The starting design is a 65-residue minibinder that lays two helices across strands and loops of its target, the bacterial small ribosomal subunit protein uS8.

Target sequence: MAFIIDPIADMLTRIKNAVKRKHKNVAFPYSNIKERILEIMAKEGFIVGYTIEGNGVEKTLVVELKYKGSTSAIFDLKRVSKPSLRVYVSANEVPNVLNGFGLAIISTSKGLLTDKQARKENIGGEVIAYIW

Starting design: QEFREIELEIFREIERSYLEYRAEFLRMVAGGELTEEDAREFDERLRAIQEALEEFFRRAREAQQ

Structure prediction before any mutation:
Amino acid sequence: MAFIIDPIADMLTRIKNAVKRKHKNVAFPYSNIKERILEIMAKEGFIVGYTIEGNGVEKTLVVELKYKGSTSAIFDLKRVSKPSLRVYVSANEVPNVLNGFGLAIISTSKGLLTDKQARKENIGGEVIAYIW
Amino acid sequence: QEFREIELEIFREIERSYLEYRAEFLRMVAGGELTEEDAREFDERLRAIQEALEEFFRRAREAQQ
């Protein structure tokens, strides 16, 4: 397996590719941050859900992708803050993605929040990704 | 300043992807690949996205003046 420098970006790319190919599921190695992102995506209606399979180093997240007919619930996903260049915003700089049709995921002192939640809590953080 | 750099970058990327997705949607409609309900739902969603993009970039152009 190739060395993965940005596991979050890798996950988002695998989801994007699976959506484009209309796959029912997509799987990738487990990590806590990936699971936290998937929880948000499920709650916001971008995916049906996910399960955890295996144990130890073989632990895998398996995501069930959400479609209405032939079209995906996800239009696009983009990694914003990267290991090579971190992106931070203050509370009043939190982006508004498509007037709420999409979302940004913000890593804060209170954990991962959506842009809407971060504005409501009046806190900023690292902009992880956006989904729309 | 009215517009944040990160928000502008996000909207530029969304606009590019929106155009690609709209083209795909129109091909699917023309090919009869969607039910009327699905087509209506996606048309509504695409229209909402288009309006958000137009409003955002209209305000951005005004801020440059």
């Amino acid at each position: 397996m190739a060395f993965i420098i940005d596991p979050i970006a890798d996950m988002l790319t695998r989801i994007k590719n699976a959506v484009k190919r209309k796959h029912k599921n997509v799987a990738f190695p487990y990590s806590n941050i990936k699971e936290r992102i998937l929880e948000i995506m499920a709650k916001e209606g971008f995916i049906v859900g996910y399960t955890i399979e295996g144990n130890g180093v073989e632990k895998t997240l398996v995501v069930e992708l959400k479609y209405k007919g032939s079209t995906s619930a996800i239009f696009d996903l983009k990694r914003v803050s990267k290991p090579s260049l971190r992106v931070y915003v203050s509370a009043n700089e939190v982006p508004n993605v498509l007037n709420g049709f999409g979302l940004a995921i913000i890593s804060t002192s209170k954990g991962l929040l959506t842009d809407k939640q971060a504005r409501k809590e009046n806190i900023g953080g690292e902009v992880i990704a956006y989904i729309w | 300043q009215e517009f944040r750099e990160i928000e502008l970058e996000i909207f530029r990327e969304i606009e590019r992807s929106y155009l690609e997705y709209r083209a795909e949607f129109l091909r699917m409609v023309a090919g009869g690949e969607l039910t009327e309900e699905d087509a209506r739902e996606f048309d509504e969603r695409l229209r909402a996205i288009q309006e958000a993009l137009e409003e955002f970039f209209r305000r951005a152009r005004e801020a440059q003046q």

On the binder's first helix, Ile10, Phe11 and Ile14 cover a hydrophobic patch formed by the target's Pro95, Leu98, Tyr130 and Trp132. The binder's Tyr21 joins Arg45, Leu46 and Ile49 from its second helix around the target's Phe75. All structures and binding effects here are computed, not measured, and may be mistaken. Each trial mutates the running best, initially the starting design.

What happens when the binder takes Y21Q and R45W?

Prediction: The pair is expected to reduce affinity. Tyr21 and Arg45 both lie against the target's Phe75, and the arginine also hydrogen-bonds to the backbone of target Ala73. The variant cannot be placed reliably, so its contacts are unknown, but a rigid tryptophan may be unable to do both of the arginine's jobs.

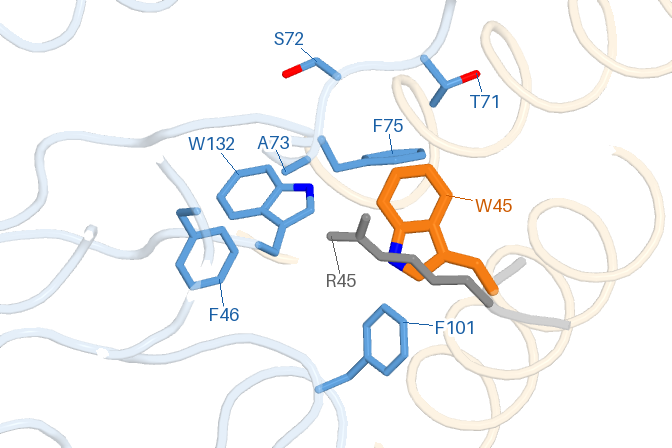
R45W near target Ala73, Phe75 and Phe101, with the old side chain gray, the new one orange and target residues blue. These views use one predicted model apiece and draw its polar contacts as dashes; only those that persist from model to model count as bonds in the text.

How do E13D, I14L, E37K and L46R fare together?

Prediction: This variant is expected to be a weaker binder. In the running best, Glu13 forms a salt bridge with target Lys78, Ile14 sits on the hydrophobic patch, Leu46 meets target Phe75, and Glu37 has no lasting contact. The new pose is uncertain. Putting a charge where leucine covers an aromatic ring is one plausible cost.

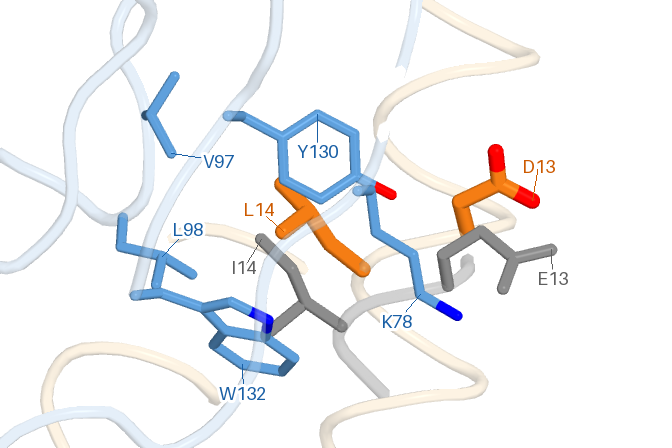
I14L and E13D with target Lys78, Leu98, Tyr130 and Trp132.

What about E41D and R45G, both on the second helix?

Prediction: Affinity is expected to fall. Glu41 only grazes the target's Lys68, whereas Arg45 engages target Ala73 and Phe75. No dependable pose emerges, but glycine removes that side chain and tends to loosen helices, making it the likelier cause.

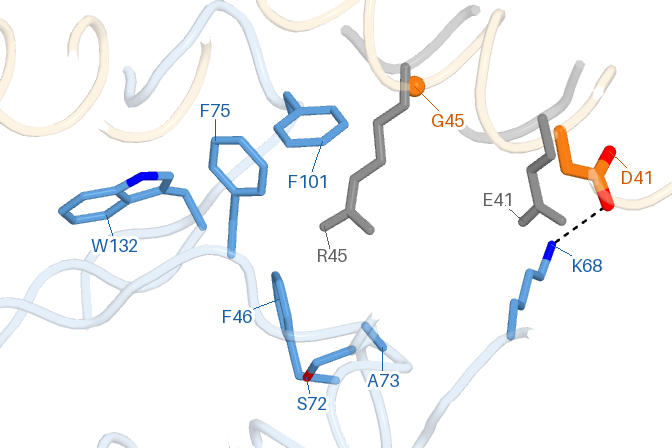
R45G and E41D with target Lys68, Ala73 and Phe75.

What do R4A and I10K do on the first helix?

Prediction: They are expected to make a weaker binder. Alanine removes the long side chain that reaches target Glu93, while lysine replaces an isoleucine resting on target Pro95 and Tyr130. A charge may suit that largely nonpolar spot poorly, though the new contacts cannot be established.

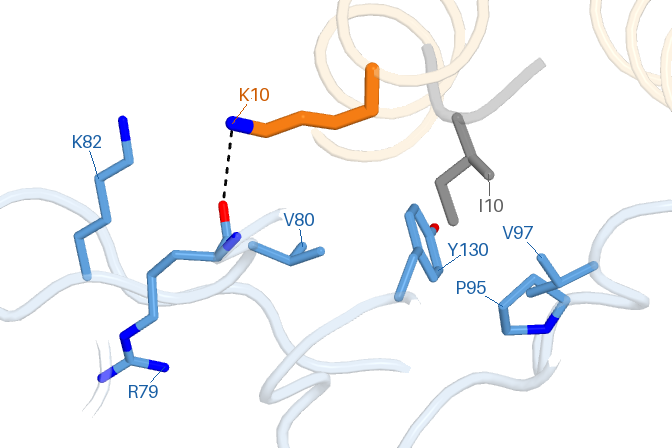
I10K with target Val80, Pro95 and Tyr130.

Does combining E13D with Y21F change anything?

Prediction: Affinity is expected to stay about the same, and neither mutation is kept. Asp13 preserves the salt bridge to target Lys78, and Phe21 still leans on target Phe75, suggesting that the tyrosine hydroxyl is dispensable here. Elsewhere, the binder's Glu24 loses its salt bridge to target Lys22.

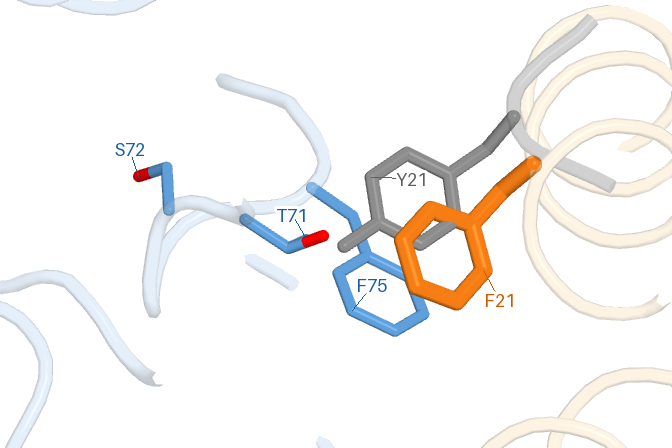
Y21F with target Thr71, Ser72 and Phe75.

How does the binder respond to Y18F, E33A, F42Y and L46E?

Prediction: The set is expected to reduce affinity. Tyr18 and the loop residue Glu33 are marginal to the interface, while Phe42 contacts target Lys68 and Thr71, and Leu46 contacts target Phe75. The variant's placement is unresolved. As with L46R, burying a charge beside that ring could be costly, but neither trial isolates position 46.

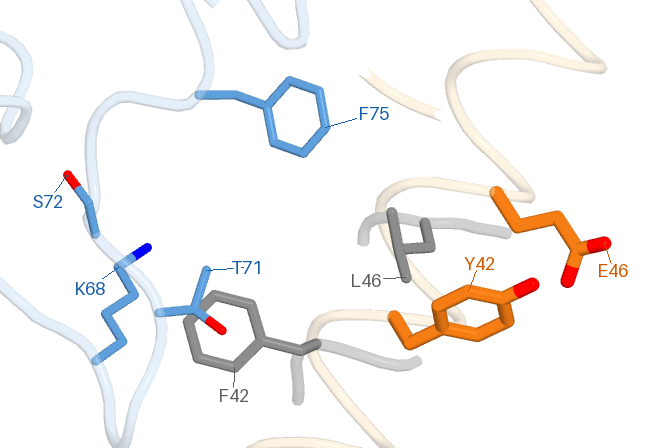
F42Y and L46E with target Lys68, Thr71 and Phe75.

What does E2R do by itself?

Prediction: Expected affinity is essentially unchanged, so the running best stays. Glu2, at the start of the first helix, has no regular partner, whereas arginine reaches target Leu85. The binder's Phe3 and Glu7 gain contacts with target Val127 and Tyr130 respectively, while its Ile14 loses touch with that tyrosine. New contacts need not bring a net gain.

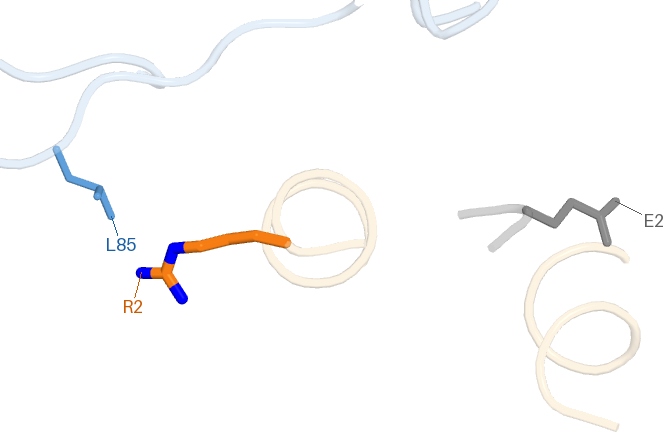
E2R beside target Leu85, with the old binder laid onto the new pose.

What follows from pairing F11L with E41D?

Prediction: A weaker binder is expected. Phe11 rests on the target's Leu98, and Glu41 just brushes target Lys68. Leucine may cover its hydrophobic partner less well than an aromatic ring does, but there is no trustworthy pose to check, and the shorter Asp41 could contribute.

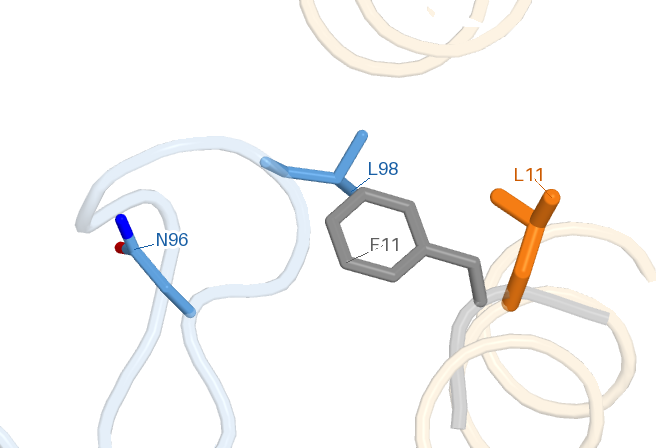
F11L with target Asn96 and Leu98.

Where do R4Y, I10Y, F42S and R45L leave the design?

Prediction: Together they are expected to reduce affinity. The original residues span the site, touching target Glu93 and Pro95 at one end and Lys68 and Thr71 at the other. Tyrosine might crowd position 10, serine gives up a ring, and leucine's side chain cannot hydrogen-bond. Without a settled pose, these explanations remain speculative.

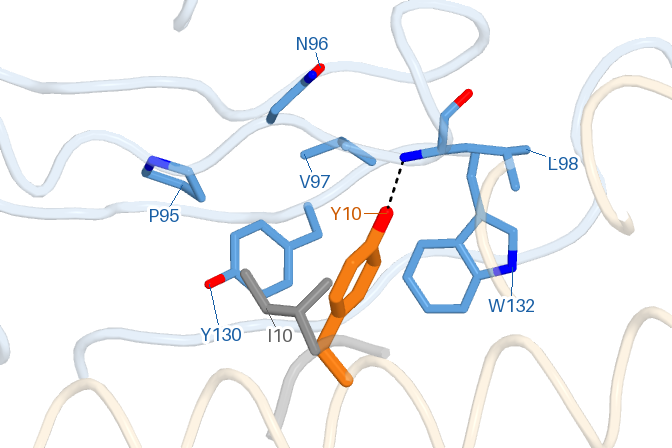
I10Y with target Pro95, Leu98 and Tyr130.

What is the effect of F11Y with A48G?

Prediction: This variant is expected to be a far stronger binder and becomes the running best. Tyr11 keeps the ring's contact with target Leu98 and adds a hydrogen bond to its backbone, while Gly48 largely gives up alanine's contact with target Phe101. Among other shifts, the binder's Glu7 gains a hydrogen bond to target Tyr130 and its Ser17 loses one to target Asp76. Tyrosine plausibly suits a loop offering both a hydrophobic side chain and accessible backbone, though the two mutations are not tested apart.

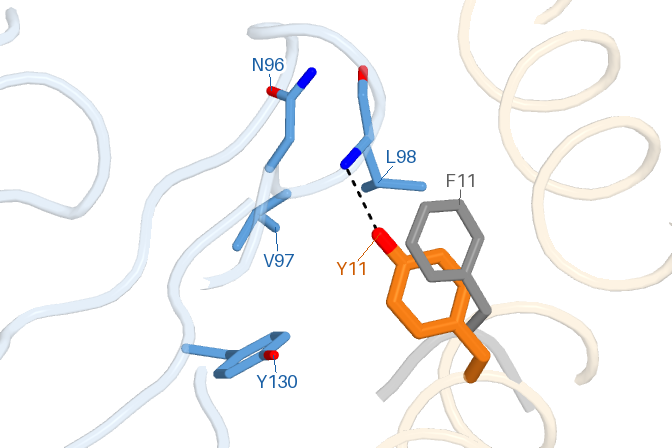
F11Y with target Asn96, Val97, Leu98 and Tyr130.

What happens with Y21A alone?

Prediction: The mutation is expected to enhance affinity and is carried forward. Tyr21 at this point both touches target Phe75 and hydrogen-bonds to its backbone, and alanine keeps only the nonpolar contact. Meanwhile, the binder's Glu24 and Met28 engage target Ser70, and its Phe3 reaches target Tyr130. A smaller side chain may let the first helix settle more snugly.

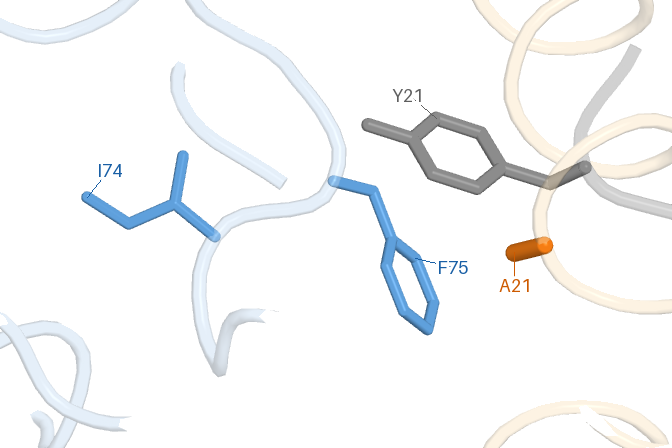
Y21A with target Ile74 and Phe75.

How do E2R, A21H, F42L and I49M work out?

Prediction: The result is expected to be a stronger binder, and all four join the running best. Arg2 now skims target Leu85, and His21 maintains the contact with target Phe75. On the second helix, Leu42 keeps target Lys68 but loses Thr71 and Phe75, while Met49 keeps target Phe75 and Leu98 but loses Phe101. Flexible methionine might fit more comfortably, but the contacts do not explain the gain.

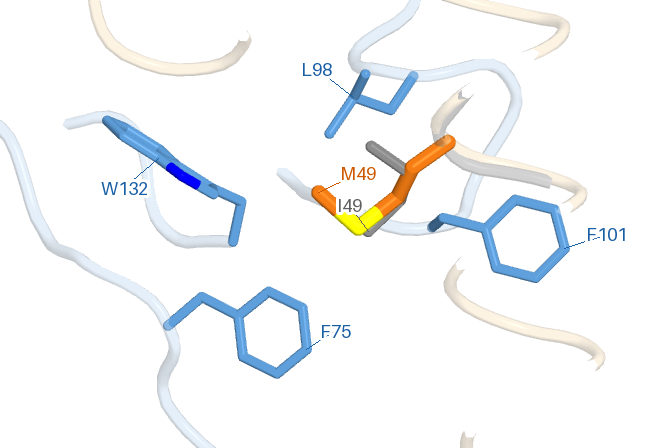
I49M with target Phe75, Leu98, Phe101 and Trp132.

What if the first helix takes I14E and E24K?

Prediction: These mutations are expected to reduce affinity. Glu14 occupies isoleucine's place against target Leu98 and Trp132, probably an unfavorable setting for a charge. Lys24 loses glutamate's hydrogen bond to target Ser70 and only grazes Thr71. The hydrogen bonds from the binder's Glu7 and Tyr11 also disappear.

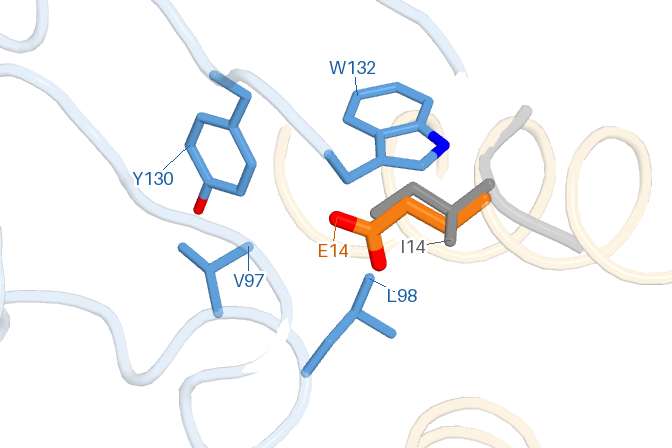
I14E with target Leu98, Tyr130 and Trp132.

What comes of Y11G and R45L?

Prediction: The design is expected to be a far weaker binder. Gly11 loses both of tyrosine's interactions with target Leu98. Leu45 still meets target Phe75 and Phe101 but lacks arginine's hydrogen bond to Ala73. The binder's Phe3 and Glu7 lose contacts too. Removing a link to the target's backbone from each helix may explain the size of the drop.

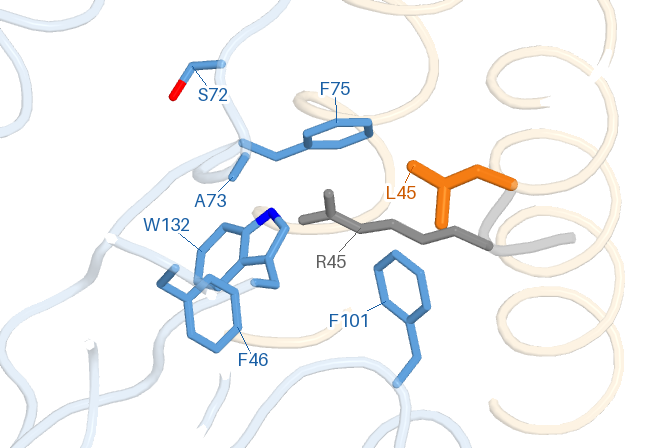
R45L with target Ala73, Phe75 and Phe101.

How does the pair E24W and R45E compare?

Prediction: Lower affinity is expected. Trp24 lies against target Ser70 and Thr71 without glutamate's hydrogen bond. Glu45 gives up target Ala73 and Phe75 and forms a salt bridge with target Lys68, which loses its bridge to the binder's Asp38. The new ion pair thus seems merely to replace an existing one.

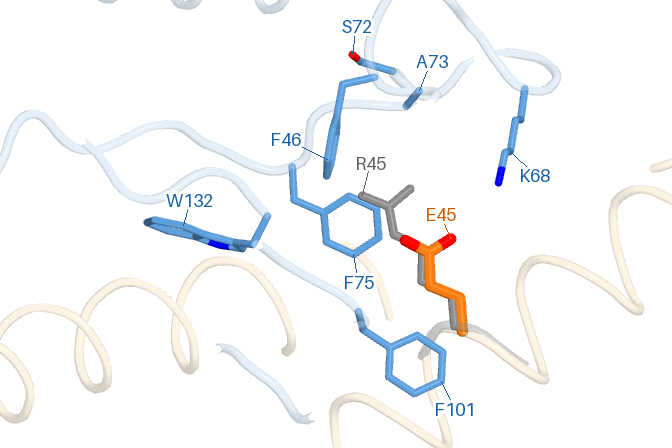
R45E with target Lys68, Ala73, Phe75 and Phe101.

What does I14L do on its own?

Prediction: It is expected to reduce affinity. Leucine touches target Leu98 and Trp132 just as isoleucine does, although the binder's Glu7 no longer nestles against target Tyr130. The contacts explain little here. Since the two side chains are isomers, the result suggests that shape matters as well as hydrophobicity.

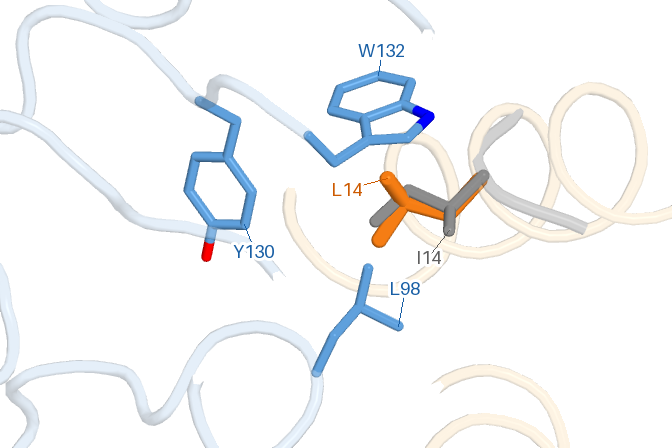
I14L with target Leu98, Tyr130 and Trp132.

What results from E7D, E41Q, L42H and E55V?

Prediction: This combination is expected to be a weaker binder. The shorter Asp7 keeps the hydrogen bond to target Tyr130 but not the close packing, and Gln41 turns a salt bridge with target Lys68 into a hydrogen bond. His42 leaves that lysine to bond with target Thr71 and touch Phe75, while Val55 loses the hydrogen bond to target Asn99. These losses may together outweigh histidine's new contacts.

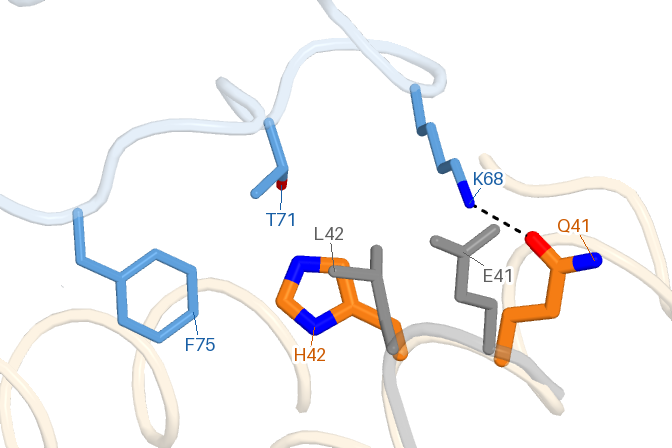
L42H and E41Q with target Lys68, Thr71 and Phe75.

The best design overall carries E2R, F11Y, Y21H, F42L, A48G and I49M relative to the start. It is expected to be a far stronger binder than the starting design, and its interface is modelled with confidence.

Final design: QRFREIELEIYREIERSYLEHRAEFLRMVAGGELTEEDARELDERLRGMQEALEEFFRRAREAQQ

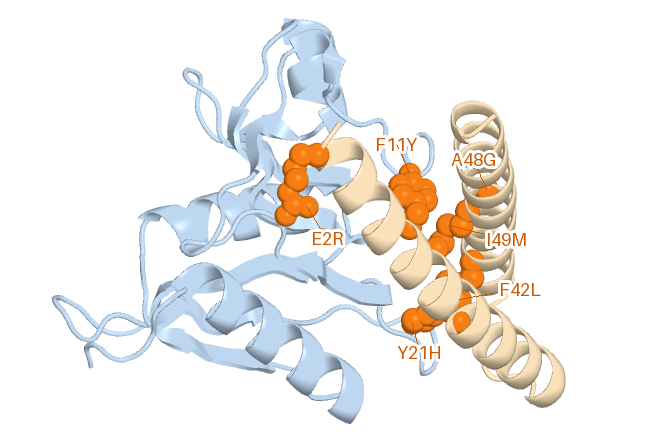
The final complex, with the target pale blue, the binder pale orange and side chains that differ from the start as orange spheres.

The predictions favor a binder that covers the target's Phe75, Leu98, Tyr130 and Trp132 with hydrophobic side chains and hydrogen-bonds to the backbone of nearby loops. On the binder, that means tyrosine at 11 for target Leu98 and arginine at 45 for target Ala73 and Phe75. Position 14 prefers isoleucine even over leucine, and the binder's Phe3, Ile10, Leu46 and Met49 extend the nonpolar face. Position 21 needs no large ring: alanine outperforms tyrosine, and histidine is accommodated in the best design.

Around that core, the predictions favor keeping the binder's acidic residues: Glu7 for target Tyr130, Glu13 for Lys78, Glu24 for Ser70, Asp38 and Glu41 for Lys68, and Glu55 for Asn99. They disfavor charges at binder positions 10, 14 and 46, loss of the ring at 11, and replacement of Arg45, though most of these lessons rest on mutations made in combination.